How does an antibody grip a small, largely helical surface where oily side chains lie among charged ones? It has to cover the nonpolar groups while leaving the charges either paired or in water. Here the target is an ECF sigma factor from Myoviridae sp. ctzS633, and the binder is an antibody Fv.

Target sequence, possibly a single domain: MNIRTDFTAPEVEYFREQCNFTRQQRAIFDLRVSDHSIIEVCDLLHISEATVGREIQKIKHKIVRVL

Starting Fv: VH: QVQLVQSGAEVKKPGSSVKVSCKASGGSISRLVIGWVRQAPGQGLEWVGSVLSLFDMINYARKFQGRVTITADKSSNIAYMELTSLRFEDTAVYYCARLRVKKGPDDSEGDALWLDVWGQGTTVTVSS VL: QSALTQPPSASGSPGQSVTISCTGTYNDVENLKYVSWYQQHAGKVPKLMIFEDSKRASGVPDRFSGSKSGNTASLTVSGLQAEDEADYYCSSYDSDPYYLVFGGGTKLTVL

Here is the predicted structure of the unmutated complex.
Amino acid sequence: MNIRTDFTAPEVEYFREQCNFTRQQRAIFDLRVSDHSIIEVCDLLHISEATVGREIQKIKHKIVRVL
Amino acid sequence: QVQLVQSGAEVKKPGSSVKVSCKASGGSISRLVIGWVRQAPGQGLEWVGSVLSLFDMINYARKFQGRVTITADKSSNIAYMELTSLRFEDTAVYYCARLRVKKGPDDSEGDALWLDVWGQGTTVTVSS
Amino acid sequence: QSALTQPPSASGSPGQSVTISCTGTYNDVENLKYVSWYQQHAGKVPKLMIFEDSKRASGVPDRFSGSKSGNTASLTVSGLQAEDEADYYCSSYDSDPYYLVFGGGTKLTVL
């Protein structure tokens, strides 16, 4: 599931306000909704692909809880 | 506000397949966790599986693994449950329902889950 | 695959209180997770009554109450009325939060 293309602008704002993302999760979320690839996220934030993958799963669960 | 309306009753022969539909209104199907529950005549409720198409999150009860496919189509706003290789014991009413998931008030107990909006049910009869 | 045990039947007279239990029987779970309760009249679709152990769904009278202690959840129907005659199911999840388990159901008879 690709976070970057599936949300409307109002939904993106809603998730930012309601999901209680950590600082790292917020940074990952913001880059992904701005159409950055996983590799670009890794490069820009200086974190591993494994870390990005784990944090994206946590982001997804936080989103499910506010649907 | 969210409503779920299911397809009509089906009579099927053993070995065939059935595909039950569940049309959502009042919300996009891609934003709903749709669960499927069945109830054989005179029996209790039995979990079949669920889908959240937003993240391609699909789960099947072990009993149905290999015979069930659960999908959702955003463009029509319909979720589907297909059960193959039908047997007489698959005769049941099949329900779709919205599964709510929320962080529970006590962090140590995880999430709370419940089915708040139910479809009207689809009777599937497997008969020769 | 039900990990939740309910008594098969319960009964009470109008005006009395009846409690239906729901006990986790799954070996791998020390504590029962959050429970929801459903009412089903004969030939009808199930209706959510209680969620998060004790919260009433919209439109459910306050004579329906839920509680949980240890590995047992309870649904109490006070001021019993004839229309309360129905099947009652508890539900929770095991280790996968998108996967529900149901109790076997309790047929409540109003005498």
């Amino acid at each position: 599931m690709n976070i970057r293309t599936d949300f409307t602008a109002p939904e993106v704002e809603y998730f930012r306000e309601q999901c209680n993302f950590t600082r790292q999760q917020r940074a990952i979320f913001d880059l992904r909704v701005s159409d950055h690839s996983i590799i670009e996220v890794c490069d820009l934030l200086h974190i591993s692909e494994a870390t990005v993958g784990r944090e994206i799963q946590k982001i997804k669960h936080k989103i499910v809880r506010v649907l | 506000q969210v409503q779920l309306v299911q397809s009509g009753a089906e009579v099927k022969k053993p070995g065939s397949s059935v595909k039950v539909s569940c049309k959502a209104s009042g919300g996009s199907i891609s934003r709903l966790v749709i669960g499927w529950v069945r109830q054989a005549p005179g029996q209790g409720l039995e979990w079949v599986g669920s889908v959240l198409s937003l993240f391609d999150m699909i789960n099947y009860a072990r009993k149905f693994q290999g015979r069930v496919t659960i999908t959702a189509d955003k463009s029509s706003n319909i979720a589907y449950m297909e059960l193959t290789s039908l047997r007489f014991e698959d005769t049941a009413v099949y329900y779709c329902a919205r599964l709510r998931v929320k962080k529970g008030p006590d962090d140590s107990e995880g999430d709370a889950l419940w089915l708040d909006v139910w479809g009207q049910g689809t009777t599937v009869t497997v008969s020769s | 695959q039900s990990a939740l045990t309910q008594p098969p039947s319960a009964s009470g007279s109008p005006g009395q209180s009846v409690t239906i239990s729901c006990t986790g029987t799954y070996n791998d779970v020390e504590n029962l997770k959050y429970v929801s309760w459903y009412q089903q009249h004969a030939g009808k679709v199930p209706k959510l009554m209680i969620f998060e152990d004790s919260k009433r769904a919209s439109g459910v009278p306050d004579r329906f109450s839920g509680s949980k202690s240890g590995n047992t959840a309870s649904l109490t129907v006070s001021g019993l009325q004839a229309e309360d005659e129905a099947d009652y199911y508890c539900s929770s999840y095991d280790s996968d939060p998108y996967y529900l388990v149901f109790g076997g159901g309790t047929k409540l008879t109003v005498l």

Numbering is sequential along each chain. All structures and effects on binding are computed predictions, not measurements. Each variant is built on and compared with the reference, the best design so far.

At the start, heavy-chain CDR-H2 covers a patch including target F7, I63, V64 and L67, with CDR-H3 and light-chain Y98 also reaching V64. Heavy-chain R31 and D111 form salt bridges with target E11 and R65, respectively.

What do heavy-chain S28→P and R100→V do together? S28 has no steady target contact, and R100 only grazes target L67. The variant is predicted to bind better and becomes the reference. Neither new residue holds a contact, but heavy-chain K102 gains a hydrogen bond to the backbone of target R65. Removing a bulky charge may let CDR-H3 settle differently.

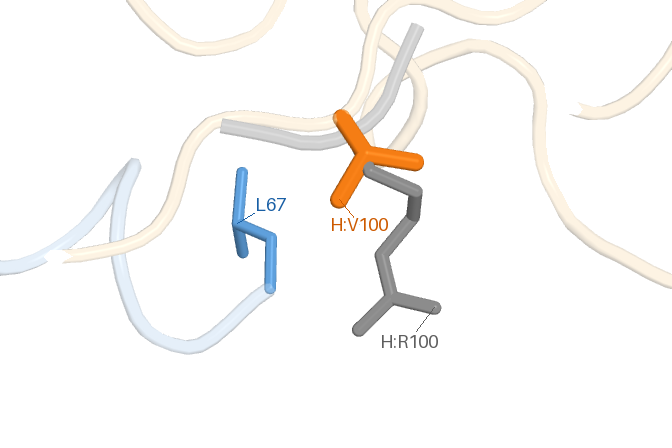
Heavy-chain R100→V near target L67, with the old side chain gray, the new one orange and the target blue. In every panel, a dashed line is a polar contact in that particular model; only those that persist from model to model count as bonds in the text.

How does the interface respond to heavy-chain F55→L and D111→Y? F55 rests against target F7, K60, I63 and V64, while D111 pairs with target R65. Predicted binding is far worse, and the variant is dropped. No reliable pose emerges, but shrinking a central ring while removing a charge partner could weaken both areas.

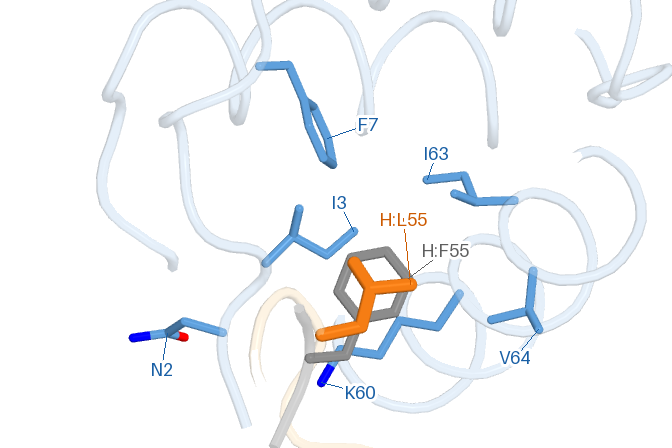
Heavy-chain F55→L with target N2, I3, F7, K60, I63 and V64.

What about heavy-chain V101→G with D111→S? V101 touches target V64, and D111 supplies the salt bridge to target R65. These substitutions are predicted to impair binding greatly, so the reference stands. The pose is uncertain; glycine offers no side chain for packing, and serine no negative charge.

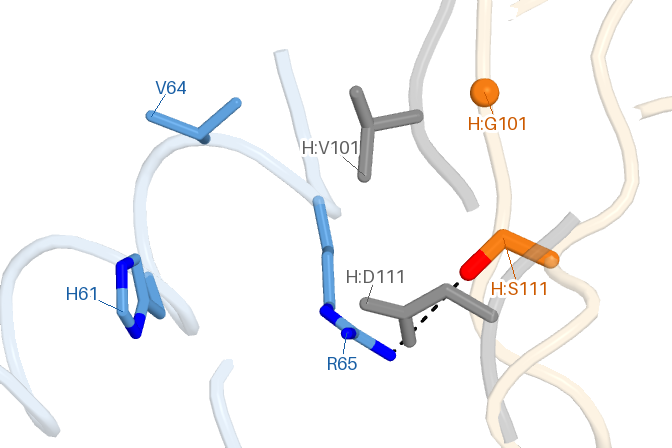
Heavy-chain V101→G and D111→S with target H61, V64 and R65.

What follows from heavy-chain V101→I and K103→Y? The valine meets target V64, and the lysine lies along target R65. This pair is predicted to bind far worse and is set aside. With no dependable pose, crowding of CDR-H3 by either larger side chain is only a guess.

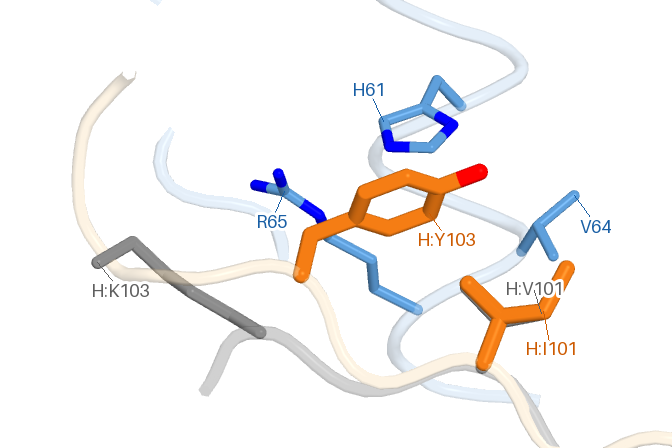
Heavy-chain V101→I and K103→Y overlaid on the reference pose, with target H61, V64 and R65.

What happens with heavy-chain P28→S and light-chain D94→E? Neither old residue keeps contact with the target. Predicted binding is about the same, and the reference stays. The replacements make no steady contact either. Since restoring serine seems to cost little, heavy-chain R100→V is the likelier source of the earlier gain.

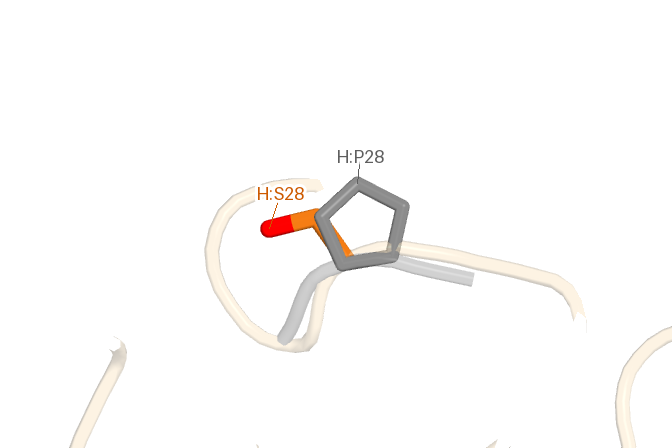
Heavy-chain P28→S, with no target residue close enough to draw.

How do heavy-chain R31→V and K102→R fare alongside light-chain Y98→N? R31 bonds to target E11 and the backbone of D6, and K102 to the backbone of target R65. Y98 hydrogen-bonds to target H61 and covers it and V64. The combination is predicted to bind far worse and is discarded. Its pose is unresolved, but valine cannot replace arginine's polar bonds, and asparagine lacks tyrosine's broad face.

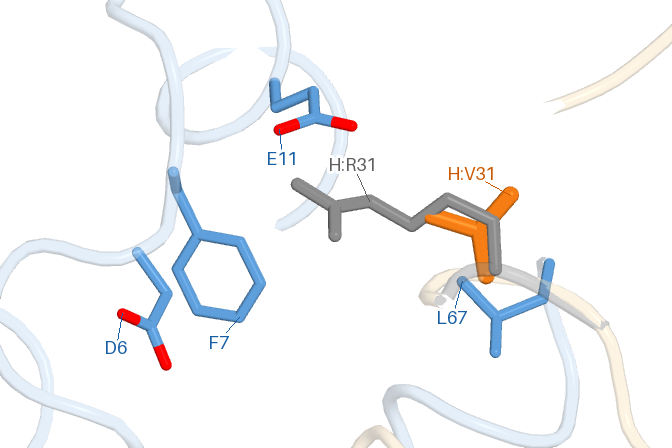
Heavy-chain R31→V overlaid on the reference pose, with target D6, F7, E11 and L67.

What is the effect of light-chain V29→E, D96→E and L100→V? None of these positions touches the target steadily. Predicted binding is essentially unchanged, so the substitutions are not kept. The new residues also stay clear of the target. A salt bridge appears between heavy-chain K74 and target D6, without evident benefit.

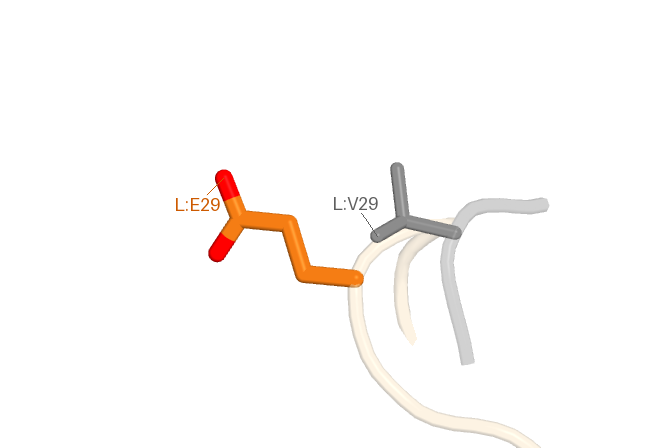
Light-chain V29→E, with no target residue within drawing range.

Where do heavy-chain V101→A and light-chain Y98→T lead? Both old residues touch target V64, and Y98 also engages target H61. The prediction is for much worse binding, and the reference holds. No trustworthy pose is found, though the smaller side chains would plausibly leave V64 poorly covered.

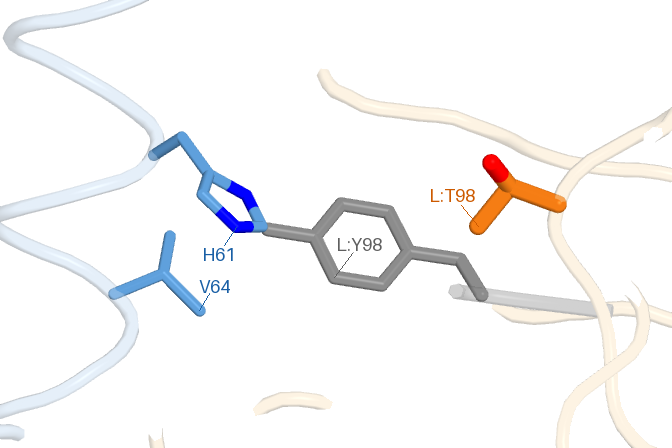
Light-chain Y98→T overlaid on the reference pose, with target H61 and V64.

What comes of heavy-chain K102→R with light-chain A57→P? K102 hydrogen-bonds to the backbone of target R65, while A57 has no steady contact. The pair is predicted to improve binding and forms the new reference. R102 bonds instead to the backbone of target L67, and P57 remains off the interface. Heavy-chain R31 now packs against target F7, and heavy-chain M57 against target V64. Arginine's reach may suit the end of the target chain, although the proline could contribute. K102→R now looks an unlikely cause of the earlier loss.

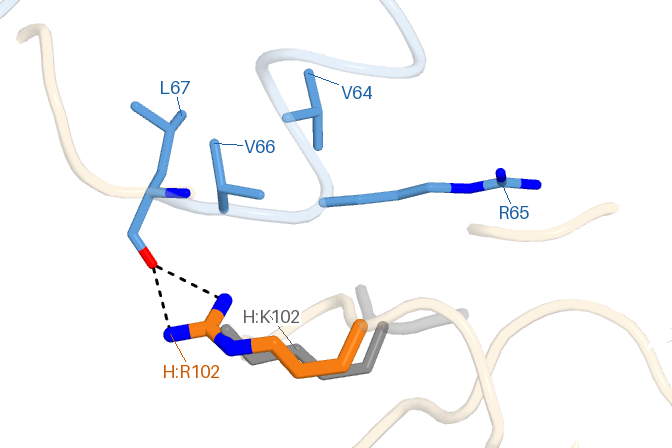
Heavy-chain K102→R with target V64, R65, V66 and L67.

How does this reference take heavy-chain F55→L and D111→S? F55 spans target F7, K60, I63 and V64, and D111 pairs with target R65. The variant is predicted to bind worse and is not adopted. L55 touches target K60 and I63, with a backbone hydrogen bond to K60, but misses F7 and V64. S111 merely brushes target R65, and heavy-chain R31 loses its packing on target F7. Both thinner packing and the missing salt bridge probably matter.

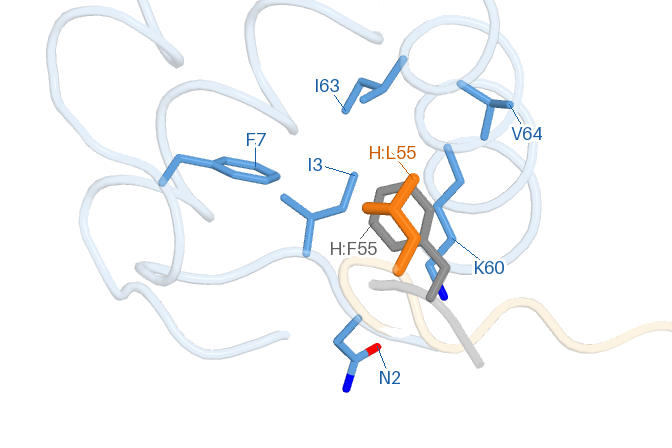
Heavy-chain F55→L with target N2, I3, F7, K60, I63 and V64.

What changes with heavy-chain V101→T and R102→N plus light-chain Y98→F? V101 and Y98 contact target V64, and R102 bonds to the backbone of target L67. Binding is predicted to be far worse, leaving the reference in place. The pose shifts: T101 touches target V64 and R65, F98 touches target H61 and V64, and N102 only skims target R65. Heavy-chain L52 gains target V64, but heavy-chain M57 loses it, and heavy-chain R31 loses target F7. Asparagine may be too short to hold L67, though the substitutions cannot be separated.

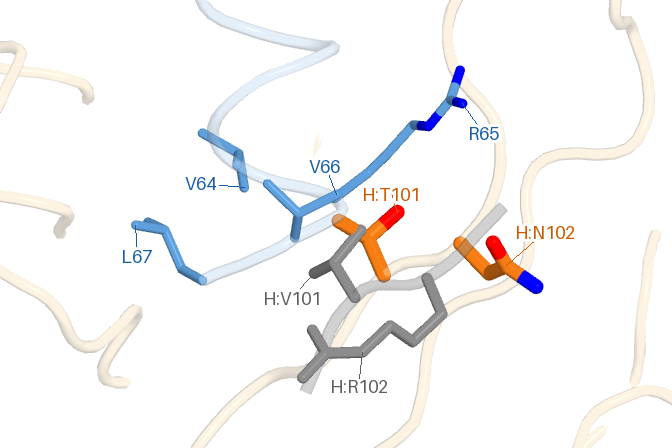
Heavy-chain V101→T and R102→N with target V64, R65, V66 and L67.

What do heavy-chain L54→M, M57→I and R102→W bring? L54 lies against target F7 and L67, M57 against target K60 and V64, and R102 bonds to the L67 backbone. They are predicted to impair binding severely and are not carried forward. The pose is doubtful; reshaped CDR-H2 packing or the loss of arginine's bond could be responsible.

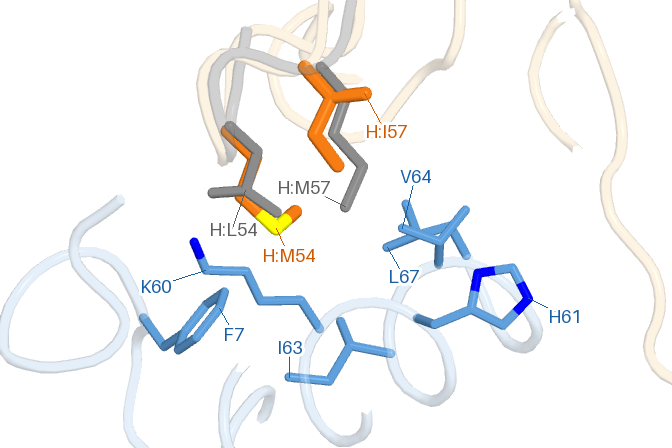
Heavy-chain L54→M and M57→I with target F7, K60, H61, I63, V64 and L67.

How do heavy-chain V33→I, L54→D and D111→N play out? V33 grazes target V64, L54 covers target F7 and L67, and D111 pairs with target R65. This variant is predicted to bind much worse and is dropped. It has no reliable pose, but aspartate would put a charge against oily groups, while asparagine cannot form the salt bridge.

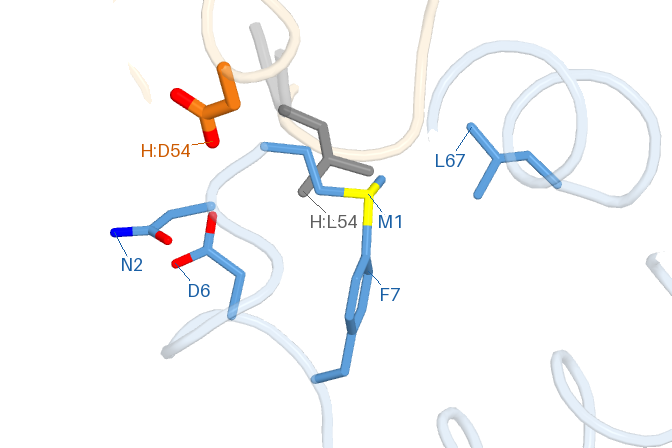
Heavy-chain L54→D with target M1, N2, D6, F7 and L67.

What results from heavy-chain V33→L and F55→M? V33 lightly touches target V64, and F55 contacts target F7, K60, I63 and V64. Predicted binding is worse, so the reference remains. L33 still only grazes V64. M55 keeps F7, K60 and I63 and adds a backbone hydrogen bond to K60, but loses V64, while heavy-chain R31 loses its packing on F7. Like leucine, methionine seems to fill this space less well than a ring.

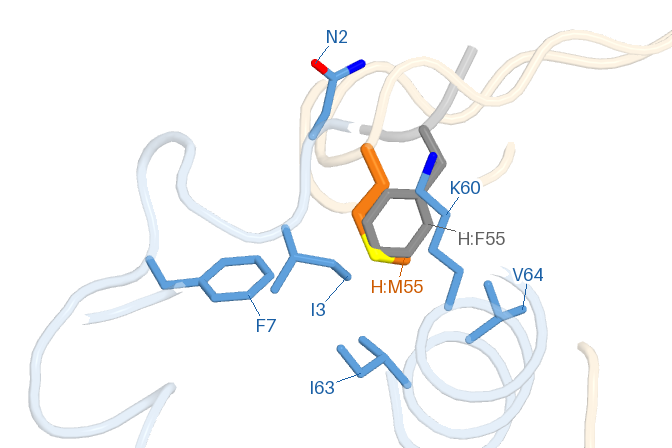
Heavy-chain F55→M with target N2, I3, F7, K60, I63 and V64.

What happens when heavy-chain M57→F joins light-chain Y93→A and D96→Q? M57 touches target K60 and V64, whereas the light-chain residues have no steady contact. The variant is predicted to bind better and becomes the reference. F57 keeps both contacts and adds target H61. Light-chain P97 also gains H61, and heavy-chain L52 gains target V64. The ring probably covers the helix more fully, although A93 and Q96, still without contacts, may help by reshaping CDR-L3.

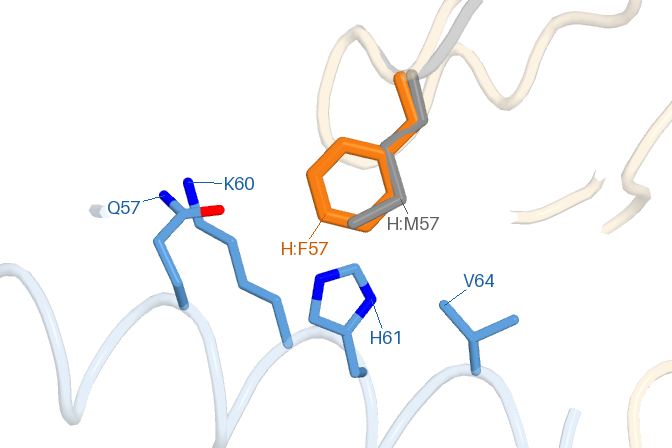
Heavy-chain M57→F with target Q57, K60, H61 and V64.

This is the best design overall, predicted to bind far better than the start and with a confidently modelled interface. It carries heavy-chain S28→P, M57→F, R100→V and K102→R, and light-chain A57→P, Y93→A and D96→Q.

Final Fv: VH: QVQLVQSGAEVKKPGSSVKVSCKASGGPISRLVIGWVRQAPGQGLEWVGSVLSLFDFINYARKFQGRVTITADKSSNIAYMELTSLRFEDTAVYYCARLVVRKGPDDSEGDALWLDVWGQGTTVTVSS VL: QSALTQPPSASGSPGQSVTISCTGTYNDVENLKYVSWYQQHAGKVPKLMIFEDSKRPSGVPDRFSGSKSGNTASLTVSGLQAEDEADYYCSSADSQPYYLVFGGGTKLTVL

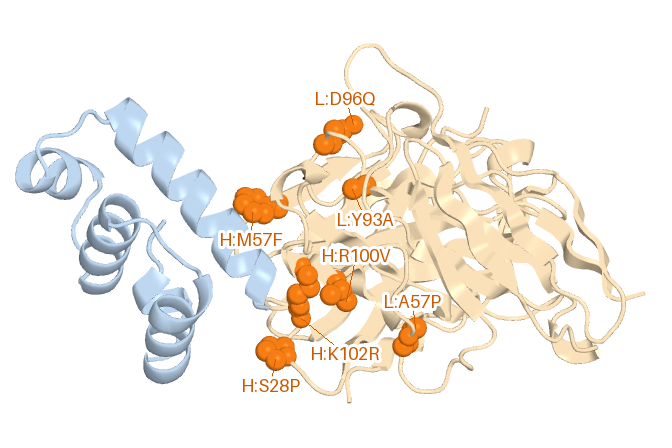
The final complex, with the target pale blue, the binder pale orange and side chains that differ from the start as orange spheres.

The predictions favor broad nonpolar cover of target F7, I63, V64 and L67, extending over K60 and H61. That means phenylalanines at heavy-chain 55 and 57, leucines at heavy-chain 52 and 54, valine at heavy-chain 101 and tyrosine at light-chain 98. Around this core they favor matched polar partners: heavy-chain R31 for target E11 and the D6 backbone, heavy-chain D111 for target R65, and heavy-chain R102 for the target L67 backbone. They argue against replacing the heavy-chain F55 ring with an aliphatic chain, resizing heavy-chain V101, shrinking light-chain Y98, placing charge on the oily patch or removing the salt bridges. Because substitutions always came in groups, each of these preferences is an inference.